Researcher: The target is an oxidoreductase-like domain-containing protein from Comamonadaceae: MATPARAVDGESAQQMFLALQQRAANAGITLRNPPPEPTTCCGRGCNGCVWEGFLDAAEYWRQEALLQLQG

The starting binder is a nanobody: EVQLVESGGGLVQPGRSLTLSCAASGFTSDYDLLGWYRQAPGKQRELVAAIFRERIDYADSVKGRFTISRDNAKNSIYLQMNSLRPEDTALYYCAKGYGYPGGPWSERYMTYWGQGTQVTVSS

Predicted structure:
């Protein structure tokens, strides 16, 4: 299965989380829980700042997961 | 839906101590960046102290005098402020956002903010 790319929004983040979690489960590897999506600011000025922090944390999680899956 | 409620501010003389508390919901992620910021009139808001997992960062101006701590059972963070100085006078905010190891401890990652509690240090 192809390595999922860096997430650019909430939908791509969830797809990336699930893909790597499935690979980890198949390999018997326990991954840290990914960061939760923001629940407030959306629609009332959730500019780039709120989502930027989430997406940066998601990218860190992705890199950490890939390292664990490489063994 | 996440609310942060600060308490413990007040008027104190220089050299005295105060403890600020922040009650918050949802400290449920290993990516929670929690912190105290302050803003004096006419100045930009600045970081005072932040905590991410086992790591703590302090502004240089408060190191050795202020201590941040966290109680996950009560979903609260605290700021113990000792040896208070007039320049510590400010509105103190509790904030919660996203962090990661080795990442910046930037205000831009703070998603949720309290209303603030006033600390005034005056002789």
């Amino acid at each position: 299965m192809a390595t999922p790319a860096r997430a650019v929004d909430g939908e791509s983040a969830q797809q990336m989380f699930l893909a790597l979690q499935q690979r980890a489960a198949n390999a018997g590897i326990t991954l840290r829980n990914p960061p939760p999506e923001p629940t407030t600011c959306c629609g009332r000025g959730c500019n780039g700042c709120v989502w930027e922090g989430f997406l940066d944390a998601a990218e860190y999680w992705r890199q950490e997961a890939l390292l664990q899956l490489q063994g | 839906e996440v609310q942060l409620v600060e308490s413990g501010g007040g008027l104190v003389q220089p050299g005295r101590s105060l403890t600020l508390s922040c009650a918050a919901s949802g400290f449920t992620s290993d990516y929670d960046l929690l912190g105290w910021y302050r803003q004096a009139p006419g100045k930009q808001r600045e970081l005072v102290a932040a905590i991410f997992r086992e790591r703590i960062d302090y502004a240089d101006s408060v190191k050795g005098r202020f201590t941040i701590s966290r109680d996950n059972a009560k979903n609260s963070i605290y700021l113990q402020m000792n040896s208070l100085r007039p320049e510590d006078t400010a509105l103190y905010y509790c904030a919660k956002g996203y962090g990661y190891p080795g990442g910046p401890w930037s205000e831009r990652y703070m998603t949720y903010w309290g209303q603030g509690t006033q600390v005034t240090v005056s002789s």

Modeller: Every structure here, and every gain, loss or tie in binding, is computed rather than measured.

Researcher: Does R53E, numbering sequentially along each chain, enhance the nanobody's predicted binding?

Modeller: No, it is about unaltered, so the start remains our baseline. In CDR2, R53 lies against the target's R32, pairing two positive charges. Glutamate removes that repulsion but finds no lasting contact of its own, which may be why it brings no benefit.

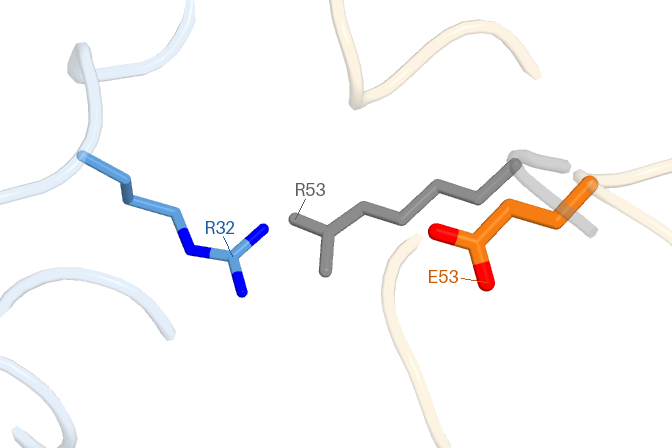
R53E beside target R32, with the old side chain in gray, the new one in orange and the target in blue. Each close-up shows one of several predicted models, with close polar atoms joined by dashes; the discussion ignores those that don't recur across predictions.

Researcher: Tighter or looser binding after Y31H+P101Y?

Modeller: Far looser, by prediction. Y31 in CDR1 nestles among target R32, P34, P35, A57, Y60 and W61, while P101 in CDR3 rests on that same Y60. The variant has no reliable placement. Histidine may cover this largely nonpolar patch poorly, but either swap could be responsible.

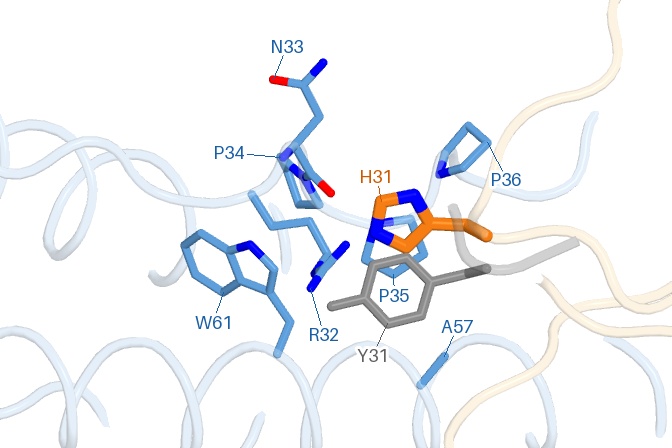
Y31H overlaid on the earlier design's pose, with target R32, P34, P35, A57 and W61.

Researcher: True or false: relative to the baseline, Y100F+R108K would favor binding.

Modeller: True, as modelled, and both CDR3 swaps enter the baseline. F100 lies against target D56 and Y60 as tyrosine does, suggesting the hydroxyl is dispensable. K108 preserves the salt bridge to target E52, while binder Y112 loses a hydrogen bond to the backbone of target T39. These contacts don't explain the gain.

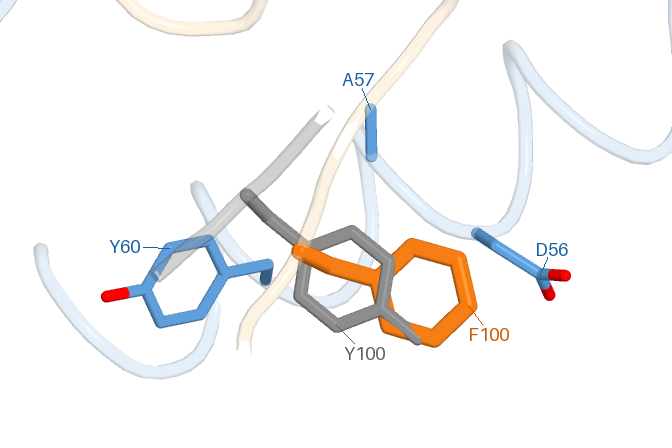
Y100F with target D56, A57 and Y60.

Researcher: Does the Y31N+Y109Q variant still hold onto the target as well as before?

Modeller: No, it is predicted to hold on far less well, and its position is uncertain. It gives up the broadly packed ring at binder position 31, along with CDR3's Y109, which covers target G53 and hydrogen-bonds to D56. Amides can form hydrogen bonds but probably cannot replace those flat surfaces.

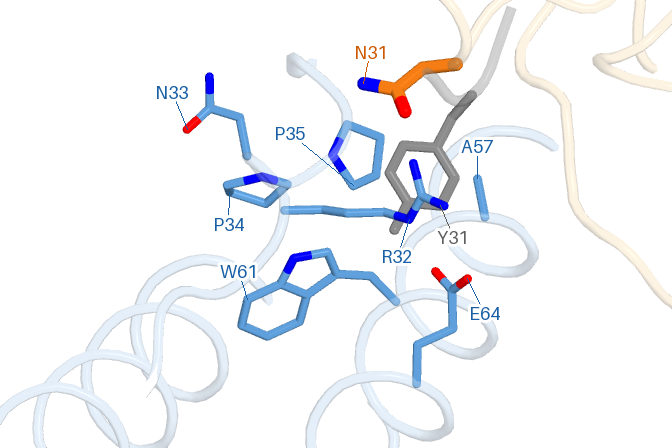
Y31N overlaid on the earlier pose, with target R32, P34, P35, A57 and W61.

Researcher: Which direction does affinity move with Y31P+K108D?

Modeller: Sharply downward in the prediction, with no dependable pose. Proline removes the binder's aromatic ring and constrains the CDR1 backbone. Aspartate puts a negative charge where the binder's lysine pairs with target E52. Either could be costly.

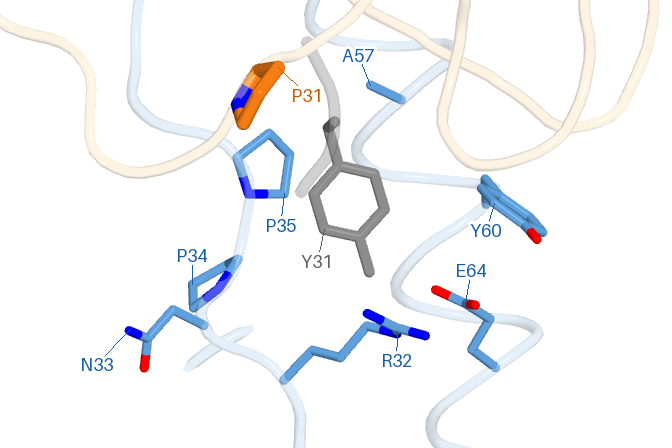
Y31P overlaid on the earlier pose, with target R32, P34, P35, A57 and Y60.

Researcher: Does G99L+E107Y enhance binding?

Modeller: No, it greatly reduces predicted binding and leaves the placement unresolved. In CDR3, G99 only grazes target A57, and E107 has no consistent partner. Leucine might crowd the interface or disturb a loop shape that needs glycine, though its effect can't be separated from the tyrosine's.

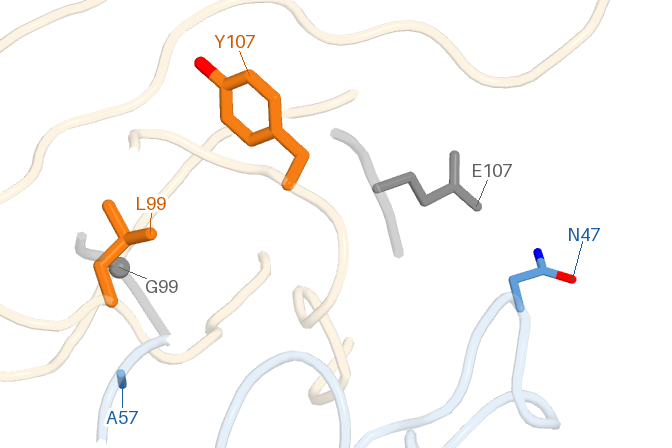
G99L+E107Y overlaid on the earlier pose, with target N47 and A57.

Researcher: Tighter or looser after D30Y?

Modeller: Tighter, as computed, and it joins the baseline. This CDR1 position trades a salt bridge with target R32 for packing against it, and aromatic rings generally suit arginine's flat, charged end. Elsewhere, binder R53 no longer has its charge near R32, binder K108 and Y109 add packing on target E52 and D56, and binder Y112 regains its bond to the target's T39 backbone. The benefit may be spread across these changes.

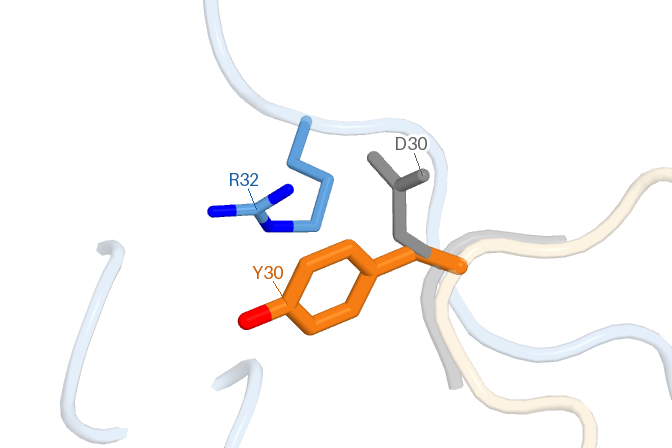
D30Y with target R32.

Researcher: True or false: Y109K would favor binding over this baseline.

Modeller: False; it is expected to disfavor binding strongly. Binder Y109 lies across E52, G53 and D56 on a target helix and hydrogen-bonds to D56. Lysine makes a salt bridge with D56 but loses that packing. Even beside acidic residues, covering the surface seems to matter more than matching the charge.

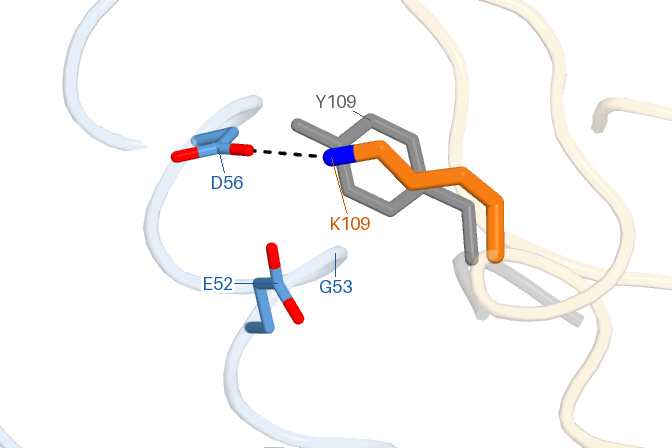
Y109K with target E52, G53 and D56.

Researcher: Does S29L+F100Y hold on as well as the baseline?

Modeller: No, its modelled hold is much weaker. In CDR1, S29 touches target P36, whereas leucine makes no stable contact. Binder T28 picks up P36, and binder Y31 gains a hydrogen bond to the target's N33 backbone but loses R32, A57 and W61. Binder position 100 keeps its partners. A shifted CDR1 may be the cost, though neither swap is isolated.

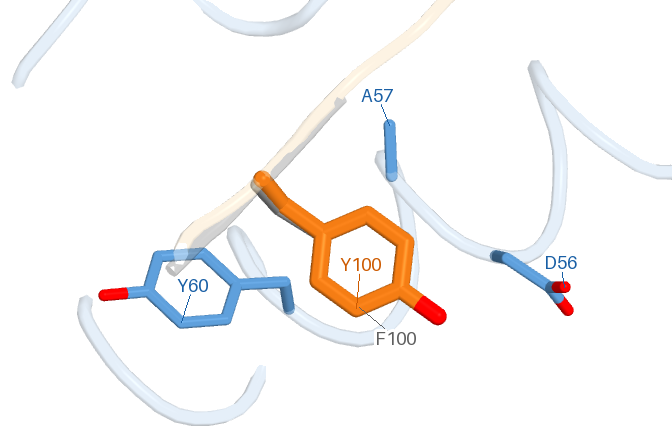
F100Y with target D56, A57 and Y60.

Researcher: Which way does affinity move with P101H?

Modeller: Steeply downward, by prediction. Binder P101 leans on target Y60, and the histidine variant cannot be placed with confidence. Proline packs well against aromatic rings and stiffens loops, so either role could matter here.

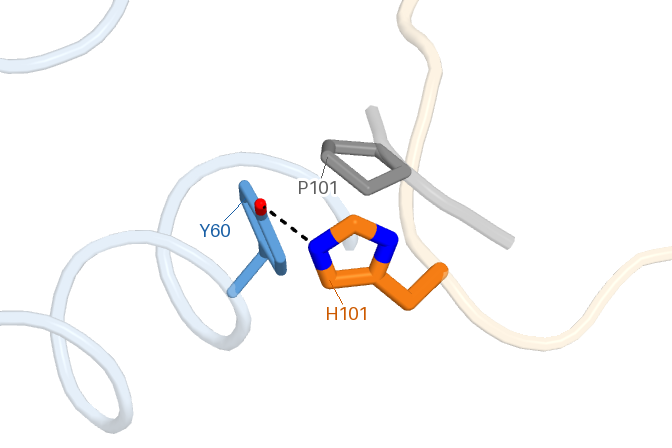
P101H with target Y60.

Researcher: Does Y109N enhance binding?

Modeller: No, computed binding drops heavily, without a trustworthy pose. Asparagine is probably too small to reproduce the binder tyrosine's reach across target E52, G53 and D56.

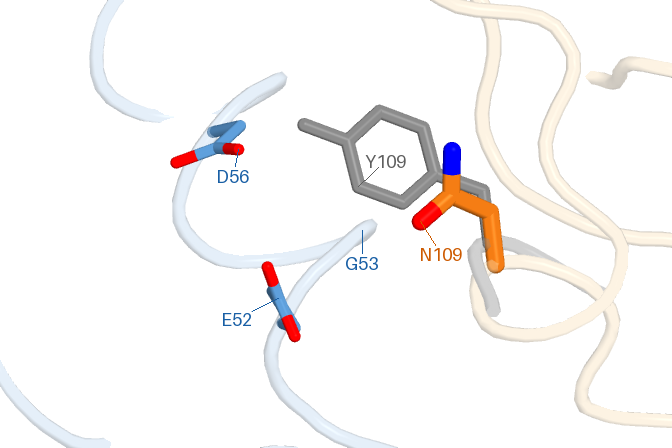
Y109N overlaid on the earlier pose, with target E52, G53 and D56.

Researcher: Tighter or looser after Y31D+P101S?

Modeller: Much looser in the prediction, with no clear binding arrangement. Aspartate could in principle pair with target R32, but offers little to P34, P35, A57 and W61. Serine removes the proline ring that meets target Y60. Every replacement of binder Y31 fares badly, though always alongside another swap.

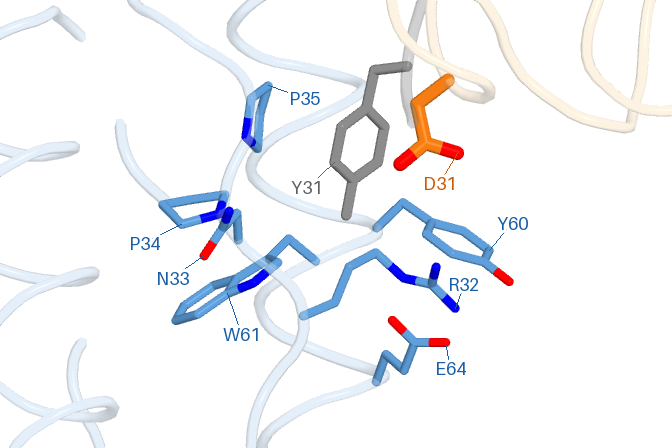
Y31D overlaid on the earlier pose, with target R32, P34, P35, Y60 and W61.

Researcher: True or false: Y98F+G99W would favor binding.

Modeller: False; predicted binding is far weaker and the pose doubtful. In CDR3, Y98 spans the target's loop residues P35, P36 and P38 and helix residues G53, F54 and A57, and hydrogen-bonds to the P36 backbone. Phenylalanine lacks the hydroxyl, while tryptophan adds great bulk next door. Both variants that replace binder G99 suffer, which hints at limited room without proving it.

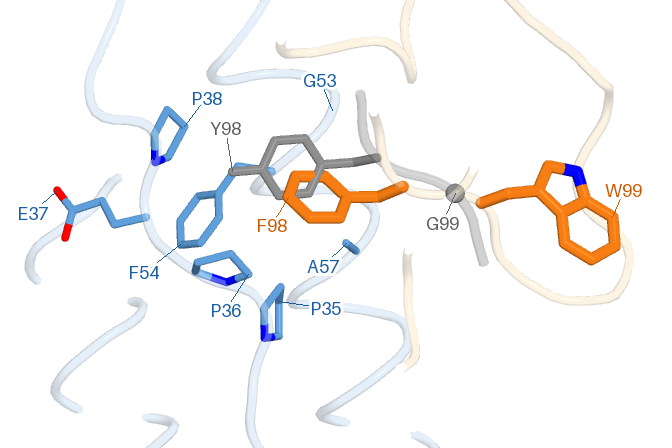
Y98F+G99W with target P35, P36, P38, G53, F54 and A57.

Researcher: Does the nanobody hold on as well with D32L?

Modeller: No, it is expected to hold on far less well, and no convincing pose emerges. The binder's D32, in CDR1, has no persistent target contact, so the contacts offer no explanation. It might support the loop that presents Y30 and Y31.

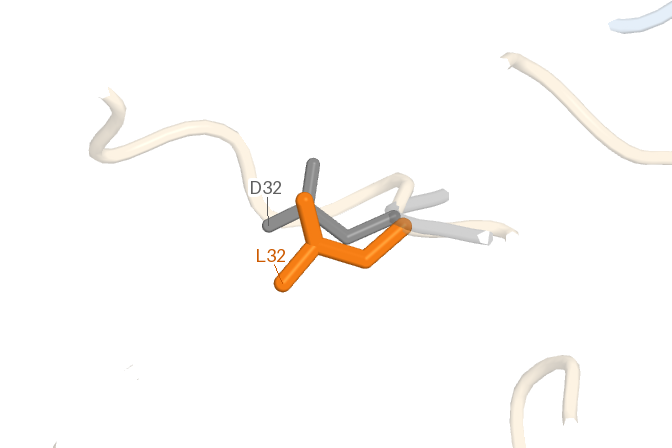
D32L on the binder, with no target residue near enough to draw.

Researcher: Where does affinity go with Y109Q?

Modeller: Far downward, as modelled. Glutamine only brushes target G53 and D56, where tyrosine packs and hydrogen-bonds. Binder Y31 also loses target R32, and binder Y112 loses target T40. With lysine and asparagine also costly on their own, the ring looks important, perhaps because glycine leaves a flat patch on the target helix.

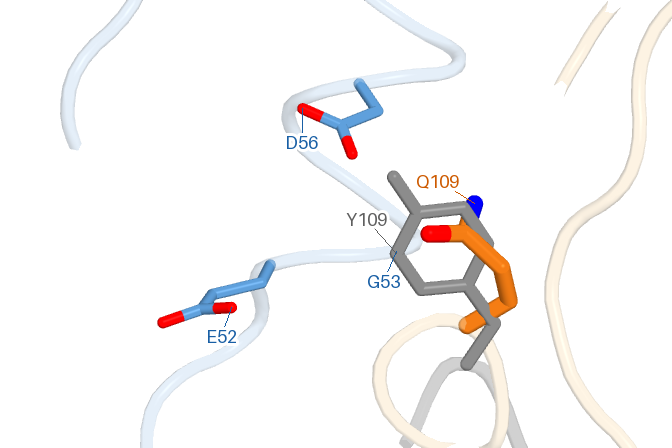
Y109Q with target E52, G53 and D56.

Researcher: Does F27Y+T111V enhance binding?

Modeller: Yes, it enhances predicted binding, and the pair is carried into the baseline. In CDR1, Y27 settles against target P36, whereas F27 has no regular partner. In CDR3, V111 keeps threonine's contact with target V50, with a methyl replacing the hydroxyl. The added packing, the better hydrophobic match or both could account for the gain.

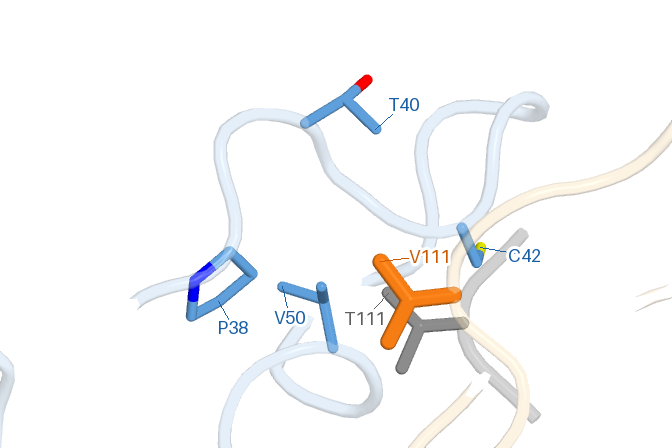
T111V with target P38, T40, C42 and V50.

Researcher: Tighter or looser after S29D+Y109D?

Modeller: Far looser, as computed, with no secure placement. Aspartate replaces the binder serine beside target P36 and the binder tyrosine beside target E52 and D56. Losing the ring while adding a repelling charge is a plausible cause, though S29D may contribute.

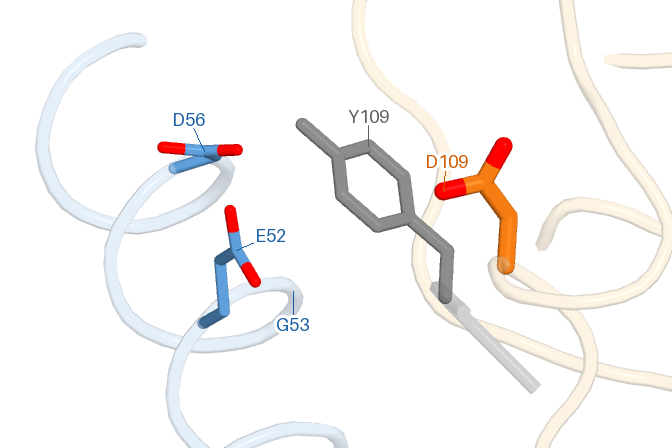
Y109D with target E52, G53 and D56.

Researcher: Which design ranks highest overall?

Modeller: The one carrying F27Y+D30Y+Y100F+R108K+T111V. It is predicted to bind far better than the start, with a confidently modelled interface.

Its sequence is: EVQLVESGGGLVQPGRSLTLSCAASGYTSYYDLLGWYRQAPGKQRELVAAIFRERIDYADSVKGRFTISRDNAKNSIYLQMNSLRPEDTALYYCAKGYGFPGGPWSEKYMVYWGQGTQVTVSS

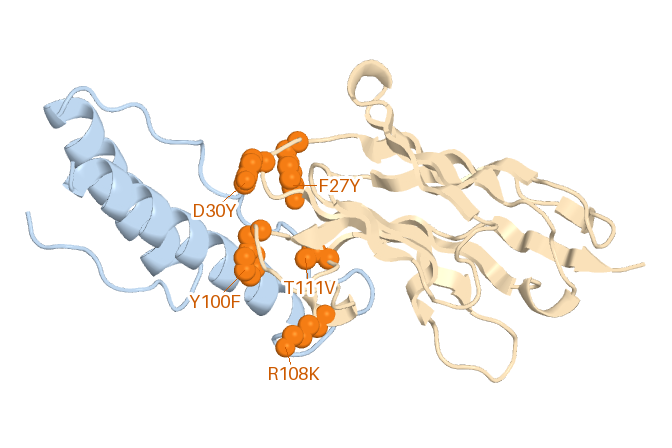
The whole final complex, with the target pale blue, the binder pale orange and side chains that differ from the start as orange spheres.

Researcher: What does this target want from a binder?

Modeller: The predictions favor aromatic rings spread over its proline-rich loop and the neighboring helix. Binder Y31 and Y98 each bridge the two, Y109 covers the helix around target G53, and F100 and P101 meet target Y60. Single swaps give the clearest support for the binder's Y109, its P101, and tyrosine over aspartate at position 30, against target R32.

Around that core, the favored binder has Y27 and a small S29 at target P36, a positive K108 at target E52, a nonpolar V111 at target V50, and Y112 hydrogen-bonding to target T39. Those preferences rest on paired swaps or on contacts alone.

The predictions argue against trading the binder's interface rings for small polar or charged side chains, even when a salt bridge is on offer. They also favor keeping binder D32 and, less certainly, G99, although neither makes much contact with the target.